# A helical minibinder for an integrase SAM-like N-terminal domain

Target, from a bacterial integrase SAM-like N-terminal domain-containing protein: MNEQKQLSEVIDLWKIDKKQYVKKSSFSAYTLLIENHLLPNFGNKIAIEEADVQNFVFQKLETGLSHKTIKDILIVLKMILKFGAKNKWLQYTPFDIQFPTEREKHTIEVLTKSDQKK

Starting binder, 93 residues: SKEKEKELVKKLIEIIDELIDELAKIAGMSEEEKEKEKEQMKELIEKSKHPKEKAGYYIYLVVLAVQKKYGIDFNDLFSKFYRRIRKLIKEFQ

## The site

The site spans one helical stretch of the target from Glu50 to Glu62, a loop including Asp96 and Pro100, and another helical stretch from Glu104 to Asp115. Acidic side chains surround the nonpolar Phe58, Pro100, Ile108 and Leu111. The binder meets this surface with helices 2, 3 and 4.

All structures and binding effects described here are computed, and none has been measured. Each variant is built on the reference, meaning the best design so far, and compared with it.

## Helix 3 and its flanks

With E53K and K54L, the binder is predicted to bind more tightly. In helix 3, Glu53 only grazes target Gln98, whereas Lys53 forms a salt bridge with target Glu104. Leu54 keeps the old lysine's contact with Glu104 and adds target Pro100. Charge pairing and nonpolar packing may both contribute, and this variant becomes the reference.

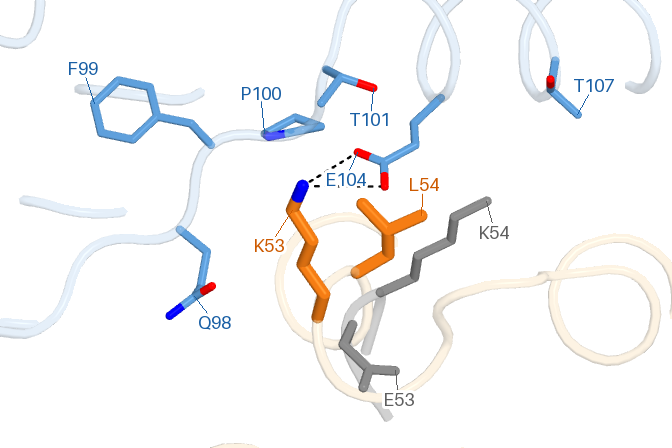
K54L and E53K near target Pro100 and Glu104, with old side chains gray, new ones orange and target residues blue. The close-ups each come from a single predicted structure, whose polar contacts are dashed; the text counts only contacts that most of the models share.

K68R with Y82A is predicted to be highly damaging. In the reference, binder Lys68 pairs with target Glu62, while Tyr82 in helix 4 lies against target Ala51 and Gln54 and hydrogen-bonds to the latter. The variant cannot be placed reliably. Arginine preserves the charge, so losing the tyrosine is the likelier cause.

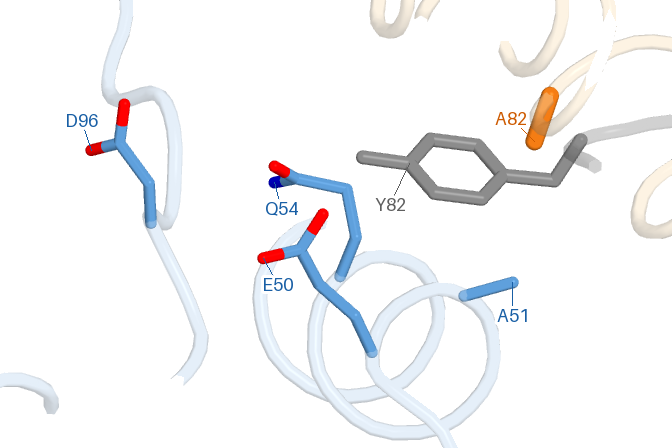
Y82A beside target Glu50, Ala51 and Gln54.

Predicted affinity is higher with E43K, H50R and Y60F. Unlike the histidine, the binder's loop residue Arg50 hydrogen-bonds to the backbone of target Phe99 and bridges to target Glu104, which binder Lys53 releases. Phe60 covers target Phe58 and Gln59 just as tyrosine does, suggesting that the hydroxyl is dispensable. Neither residue at binder position 43 makes a lasting contact. All three replacements enter the reference.

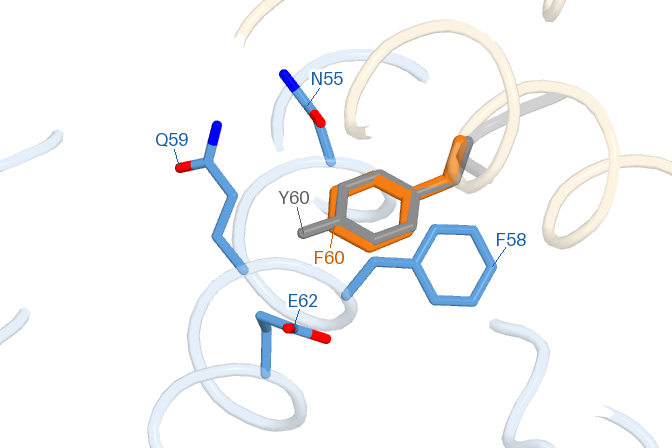
Y60F beside target Phe58 and Gln59.

The combination of L44F, F60M and R83I is predicted to bind much more weakly. It alters binder Leu44, which rests on target Ile108 and Leu111, removes the ring facing target Phe58, and gives up the charge that pairs with target Glu49 at the outset. No dependable pose emerges, so the causes cannot be separated, and the variant is dropped.

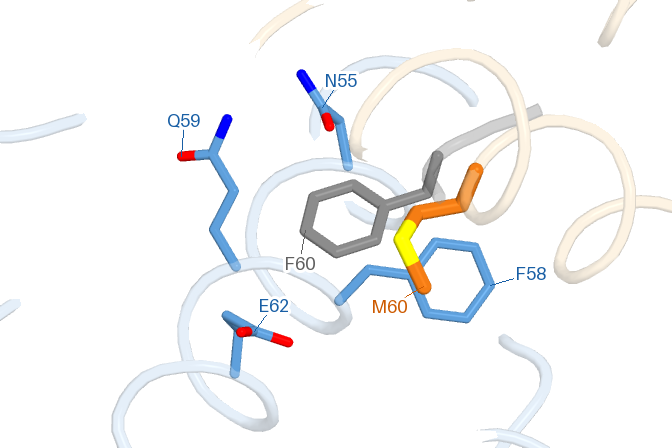
F60M near target Phe58, Gln59 and Glu62.

L54E with L61F is predicted to be deleterious. Binder Glu54 gives up the leucine's packing on target Pro100 and sits close to target Glu104, where like charges probably repel. Binder Phe61 extends from target Ile108 to Glu109 and Thr112, but the pair is still a net loss and is not kept.

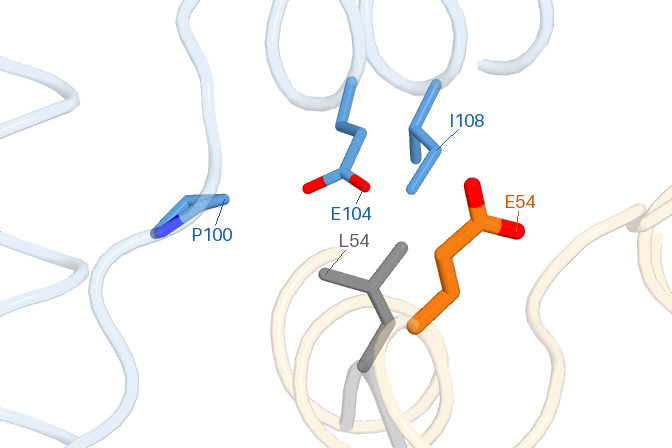
L54E among target Pro100, Glu104 and Ile108.

## The edges of the interface

Predicted affinity is essentially unchanged by Q40L, K43R and L44R, all in helix 2. Arg43 gains a salt bridge to target Asp115. Arg44 stays on target Ile108 and hydrogen-bonds to Thr112 but leaves Leu111, while Leu40 has less contact with Thr112 than the glutamine does. Polar gains may offset lost packing, and the reference stands.

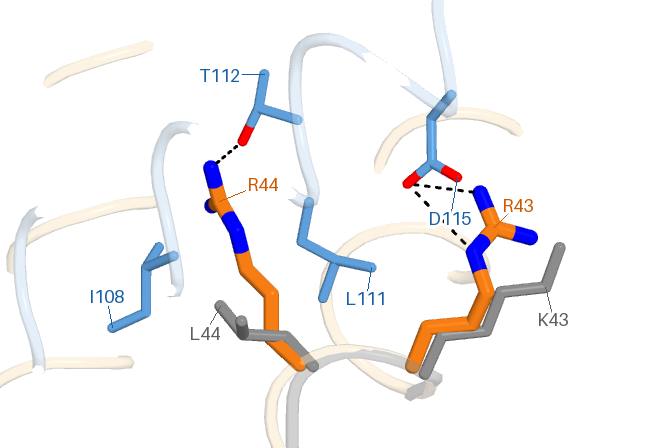
L44R and K43R near target Ile108, Leu111, Thr112 and Asp115.

G56P with R86K is predicted to be beneficial. Early in helix 3, Pro56 supplies a nonpolar ring against target Phe58, which glycine scarcely reaches. In helix 4, Lys86 pairs with both target Glu50 and Asp96, where the reference's arginine pairs only with Glu50. Either change could explain the gain, which comes despite binder Lys68 losing its bridge to target Glu62. This is the new reference.

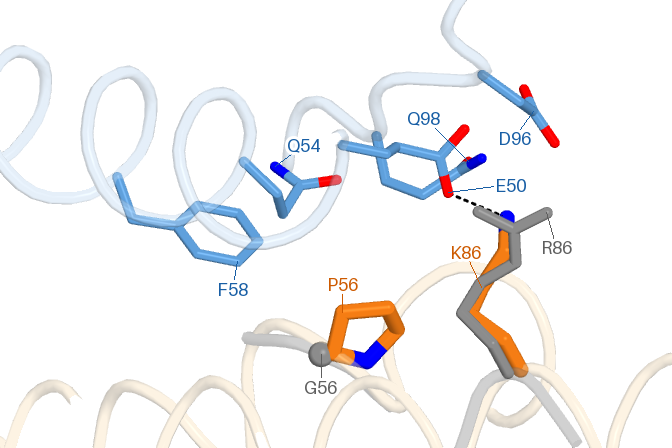
R86K and G56P with target Glu50, Phe58 and Asp96.

## Helix 4 and the contacts near Glu104

A binder carrying K53H and F78L is less likely to bind, by the model. Position 53 only brushes target Gln98 with either residue. Binder Phe78, in helix 4, spans target Gln54, Asn55 and Phe58, but leucine reaches only Asn55, and binder Asn75 loses its hydrogen bond to that residue. Losing the ring is the more plausible cause, and neither replacement is kept.

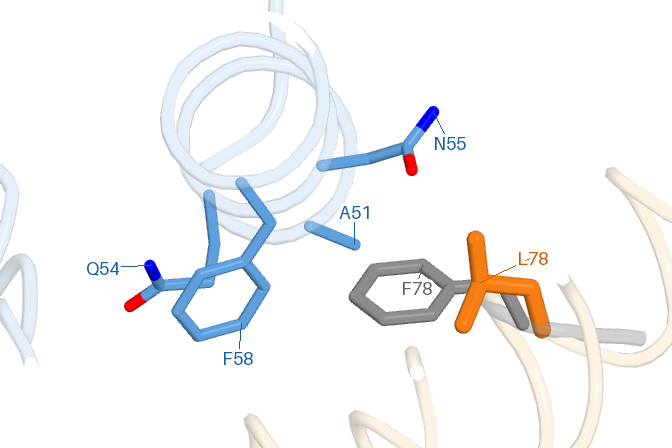
F78L facing target Gln54, Asn55 and Phe58.

Pairing F78L with R50H also lowers predicted affinity, so the reference is retained. Binder His50 cannot maintain the salt bridge to target Glu104, although binder Lys53 takes it over. Leu78 and Asn75 show the same losses as before, which strengthens the case for phenylalanine without isolating its effect.

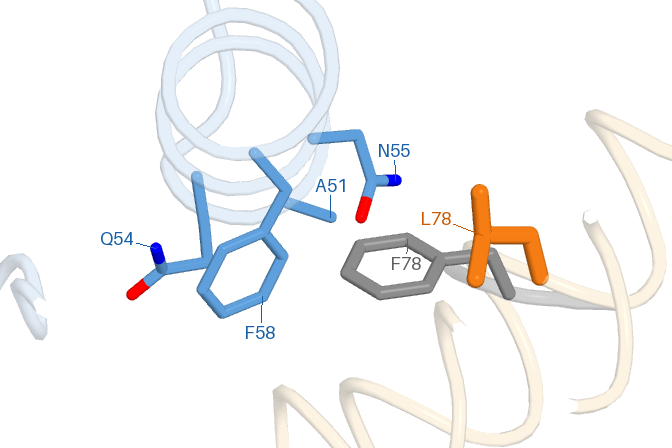
F78L with target Ala51, Gln54, Asn55 and Phe58.

## The face of helix 3

Together, L54V, Y57D and Y82V are predicted to be severely damaging. Binder Tyr57 normally spans target Phe58, Pro100 and Ile108, so aspartate would put a short, charged group on a nonpolar patch. The valines shorten the side chains facing target Pro100 and Ala51. With no trustworthy pose, these explanations remain inferences, and the variant is discarded.

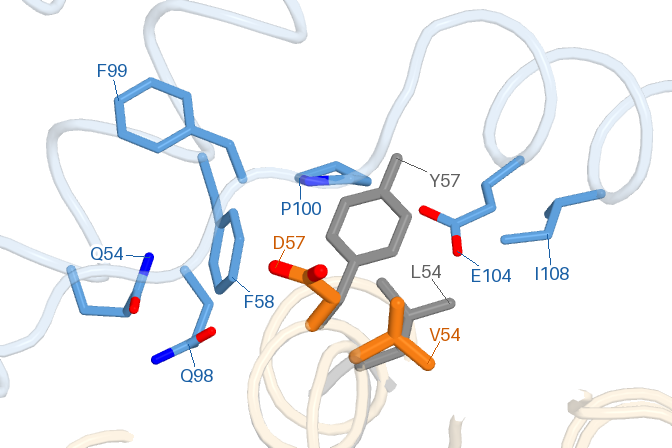
Y57D and L54V near target Phe58, Pro100 and Ile108, with the variant overlaid on the earlier design's pose.

The R50H and L54K variant is predicted to bind more weakly and is set aside. Binder Lys54 replaces Arg50 as the partner of target Glu104 but lacks the leucine's contact with Pro100. The binder shifts: its Glu33 and Glu37 reach target Ile108 and His106, while its Leu44 and Lys47 leave target Leu111. A salt bridge from position 54 apparently does not make up for these losses.

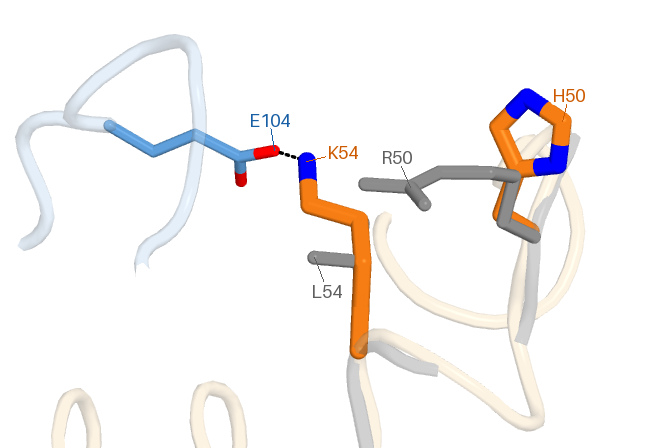
L54K and R50H near target Glu104, with the old binder overlaid on the new pose.

Predicted affinity is far lower with L44W and Y57H, leaving the reference in place. Binder Trp44 retains the leucine's partners, target Ile108 and Leu111, though neighbouring Lys47 loses Leu111. Binder His57 still meets target Phe58 and Ile108 but no longer Pro100. Its smaller, more polar ring may cover this patch poorly, and tryptophan's bulk could add to the cost.

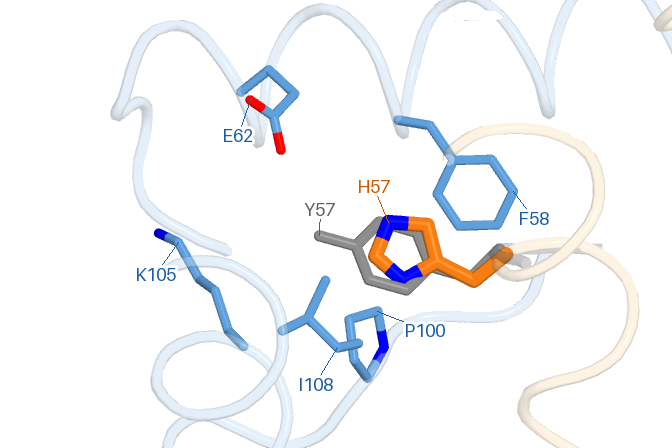
Y57H among target Phe58, Pro100 and Ile108.

F60I with L61V is predicted to be strongly deleterious. Binder Phe60 now lies across target Phe58, Gln59 and Glu62, whereas isoleucine holds only Phe58. Val61 remains on target Ile108. Both new side chains are smaller and branch at the beta carbon, which may thin the interface and suit helix 3 less well. Neither is adopted.

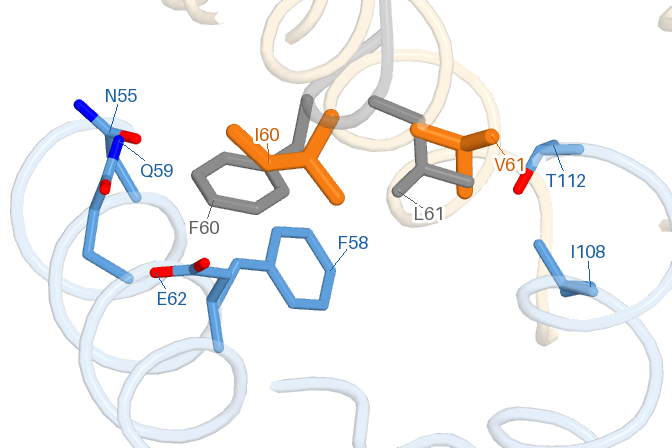
F60I and L61V near target Phe58, Gln59, Glu62 and Ile108.

## Helix 4 and its surroundings

The model makes a binder with F78V and K86H much less likely to bind. Val78 hardly reaches target Asn55 and misses Gln54 and Phe58. His86, probably mostly uncharged, touches target Glu50 but forms neither of the lysine's salt bridges. Binder Tyr82 trades Glu50 for Asn55, and Asn75 loses its hydrogen bond. With packing and charge pairing both reduced, the variant is dropped.

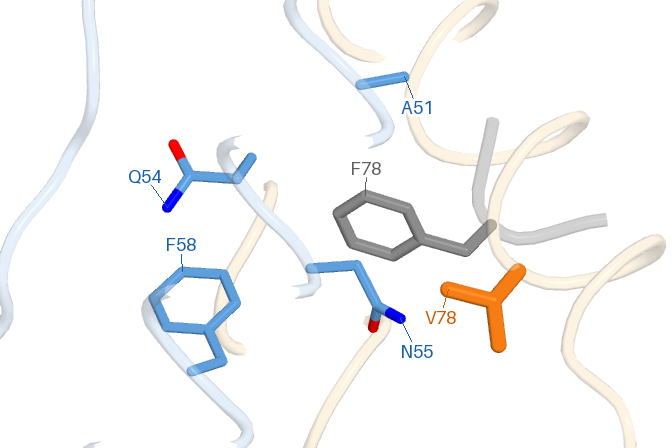
F78V opposite target Gln54, Asn55 and Phe58.

L44E, K53Q and F60L together are predicted to bind far more weakly and are not retained. Glutamate puts a negative charge where binder Leu44 meets target Ile108 and Leu111, and Leu60 removes the ring beside target Phe58. Both seem likelier causes than replacing Lys53, which has little target contact. The bound arrangement is too uncertain to check this.

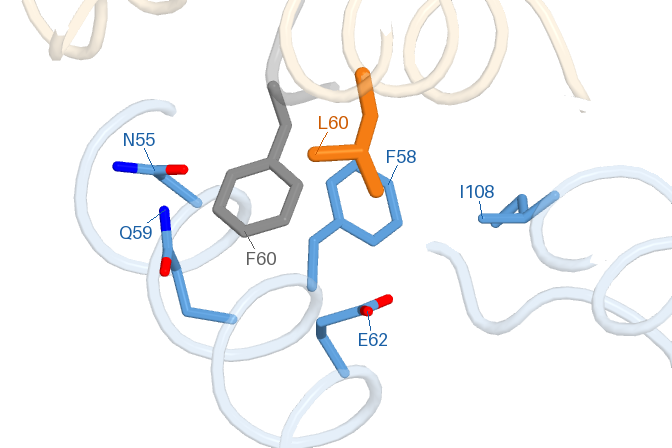
F60L near target Phe58, Gln59 and Glu62.

R50N with S79A is predicted to be neutral. Binder Asn50 loses the salt bridge to target Glu104, but binder Lys53 again steps in, suggesting that the two positions can cover for each other. Serine and alanine at binder position 79 both merely skim target Ala51 and Asp52. The reference is unchanged.

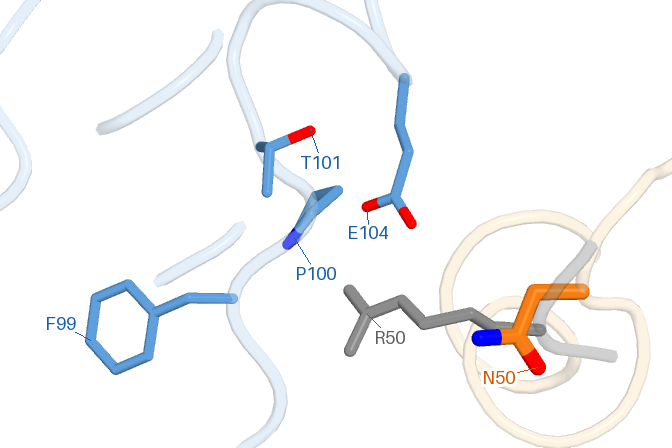
R50N near target Phe99, Pro100 and Glu104.

Combining F60L and F78L makes predicted affinity much lower. Binder Leu60 moves toward target Gln54 and Asn55, keeping Phe58 but leaving Gln59 and Glu62, and Leu78 has no persistent target contact. Binder Pro56 and Asn75 lose their contacts too. The drop exceeds that of the other F78L variants, suggesting that both rings help to seat the binder.

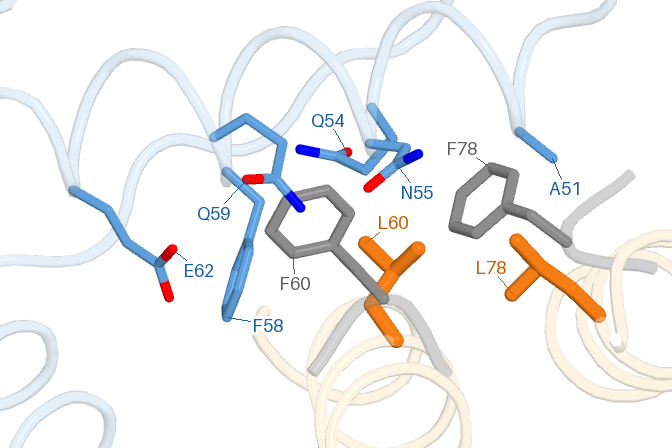
F60L and F78L around target Gln54, Asn55, Phe58 and Gln59.

## What the target wants from a binder

The best design overall is the reference established by G56P and R86K, which also carries E43K, H50R, E53K, K54L and Y60F. It is predicted to bind much more tightly than the starting binder, with a confidently modelled interface.

Final binder: SKEKEKELVKKLIEIIDELIDELAKIAGMSEEEKEKEKEQMKKLIEKSKRPKKLAPYYIFLVVLAVQKKYGIDFNDLFSKFYRRIKKLIKEFQ

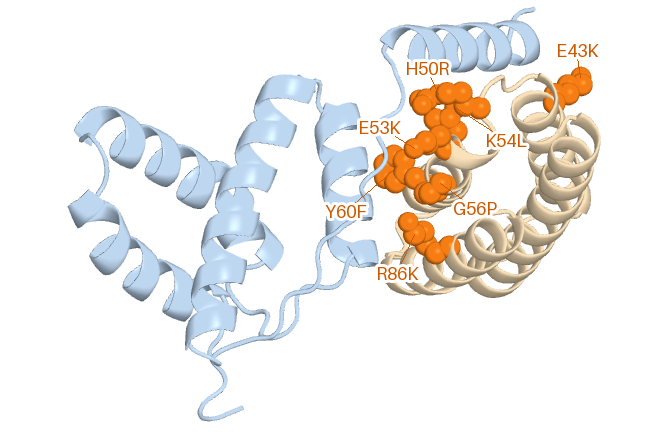
The final complex, with the target pale blue, the binder pale orange and side chains that differ from the start as orange spheres.

The predictions favor large aromatic side chains at the centre, although no replacement is tested alone. Binder Tyr57, Phe60 and Phe78 surround target Phe58, and binder Tyr82 covers target Glu50, Ala51 and Gln54. Nonpolar support comes from binder Leu54 on target Pro100, Pro56 on Phe58, and Leu44 and Leu61 on Ile108, while binder Asn75 hydrogen-bonds to target Asn55.

At the acidic edges, the predictions favor positive charge: lysine at binder position 86 for target Glu50 and Asp96, and Arg50 or Lys53 for target Glu104. Binder positions 40, 43 and 79 appear more forgiving, and position 44 accepts arginine in one combination. The changes to avoid are shrinking the central aromatics, putting either charge at binder position 54, and placing acidic residues against the target's nonpolar patch.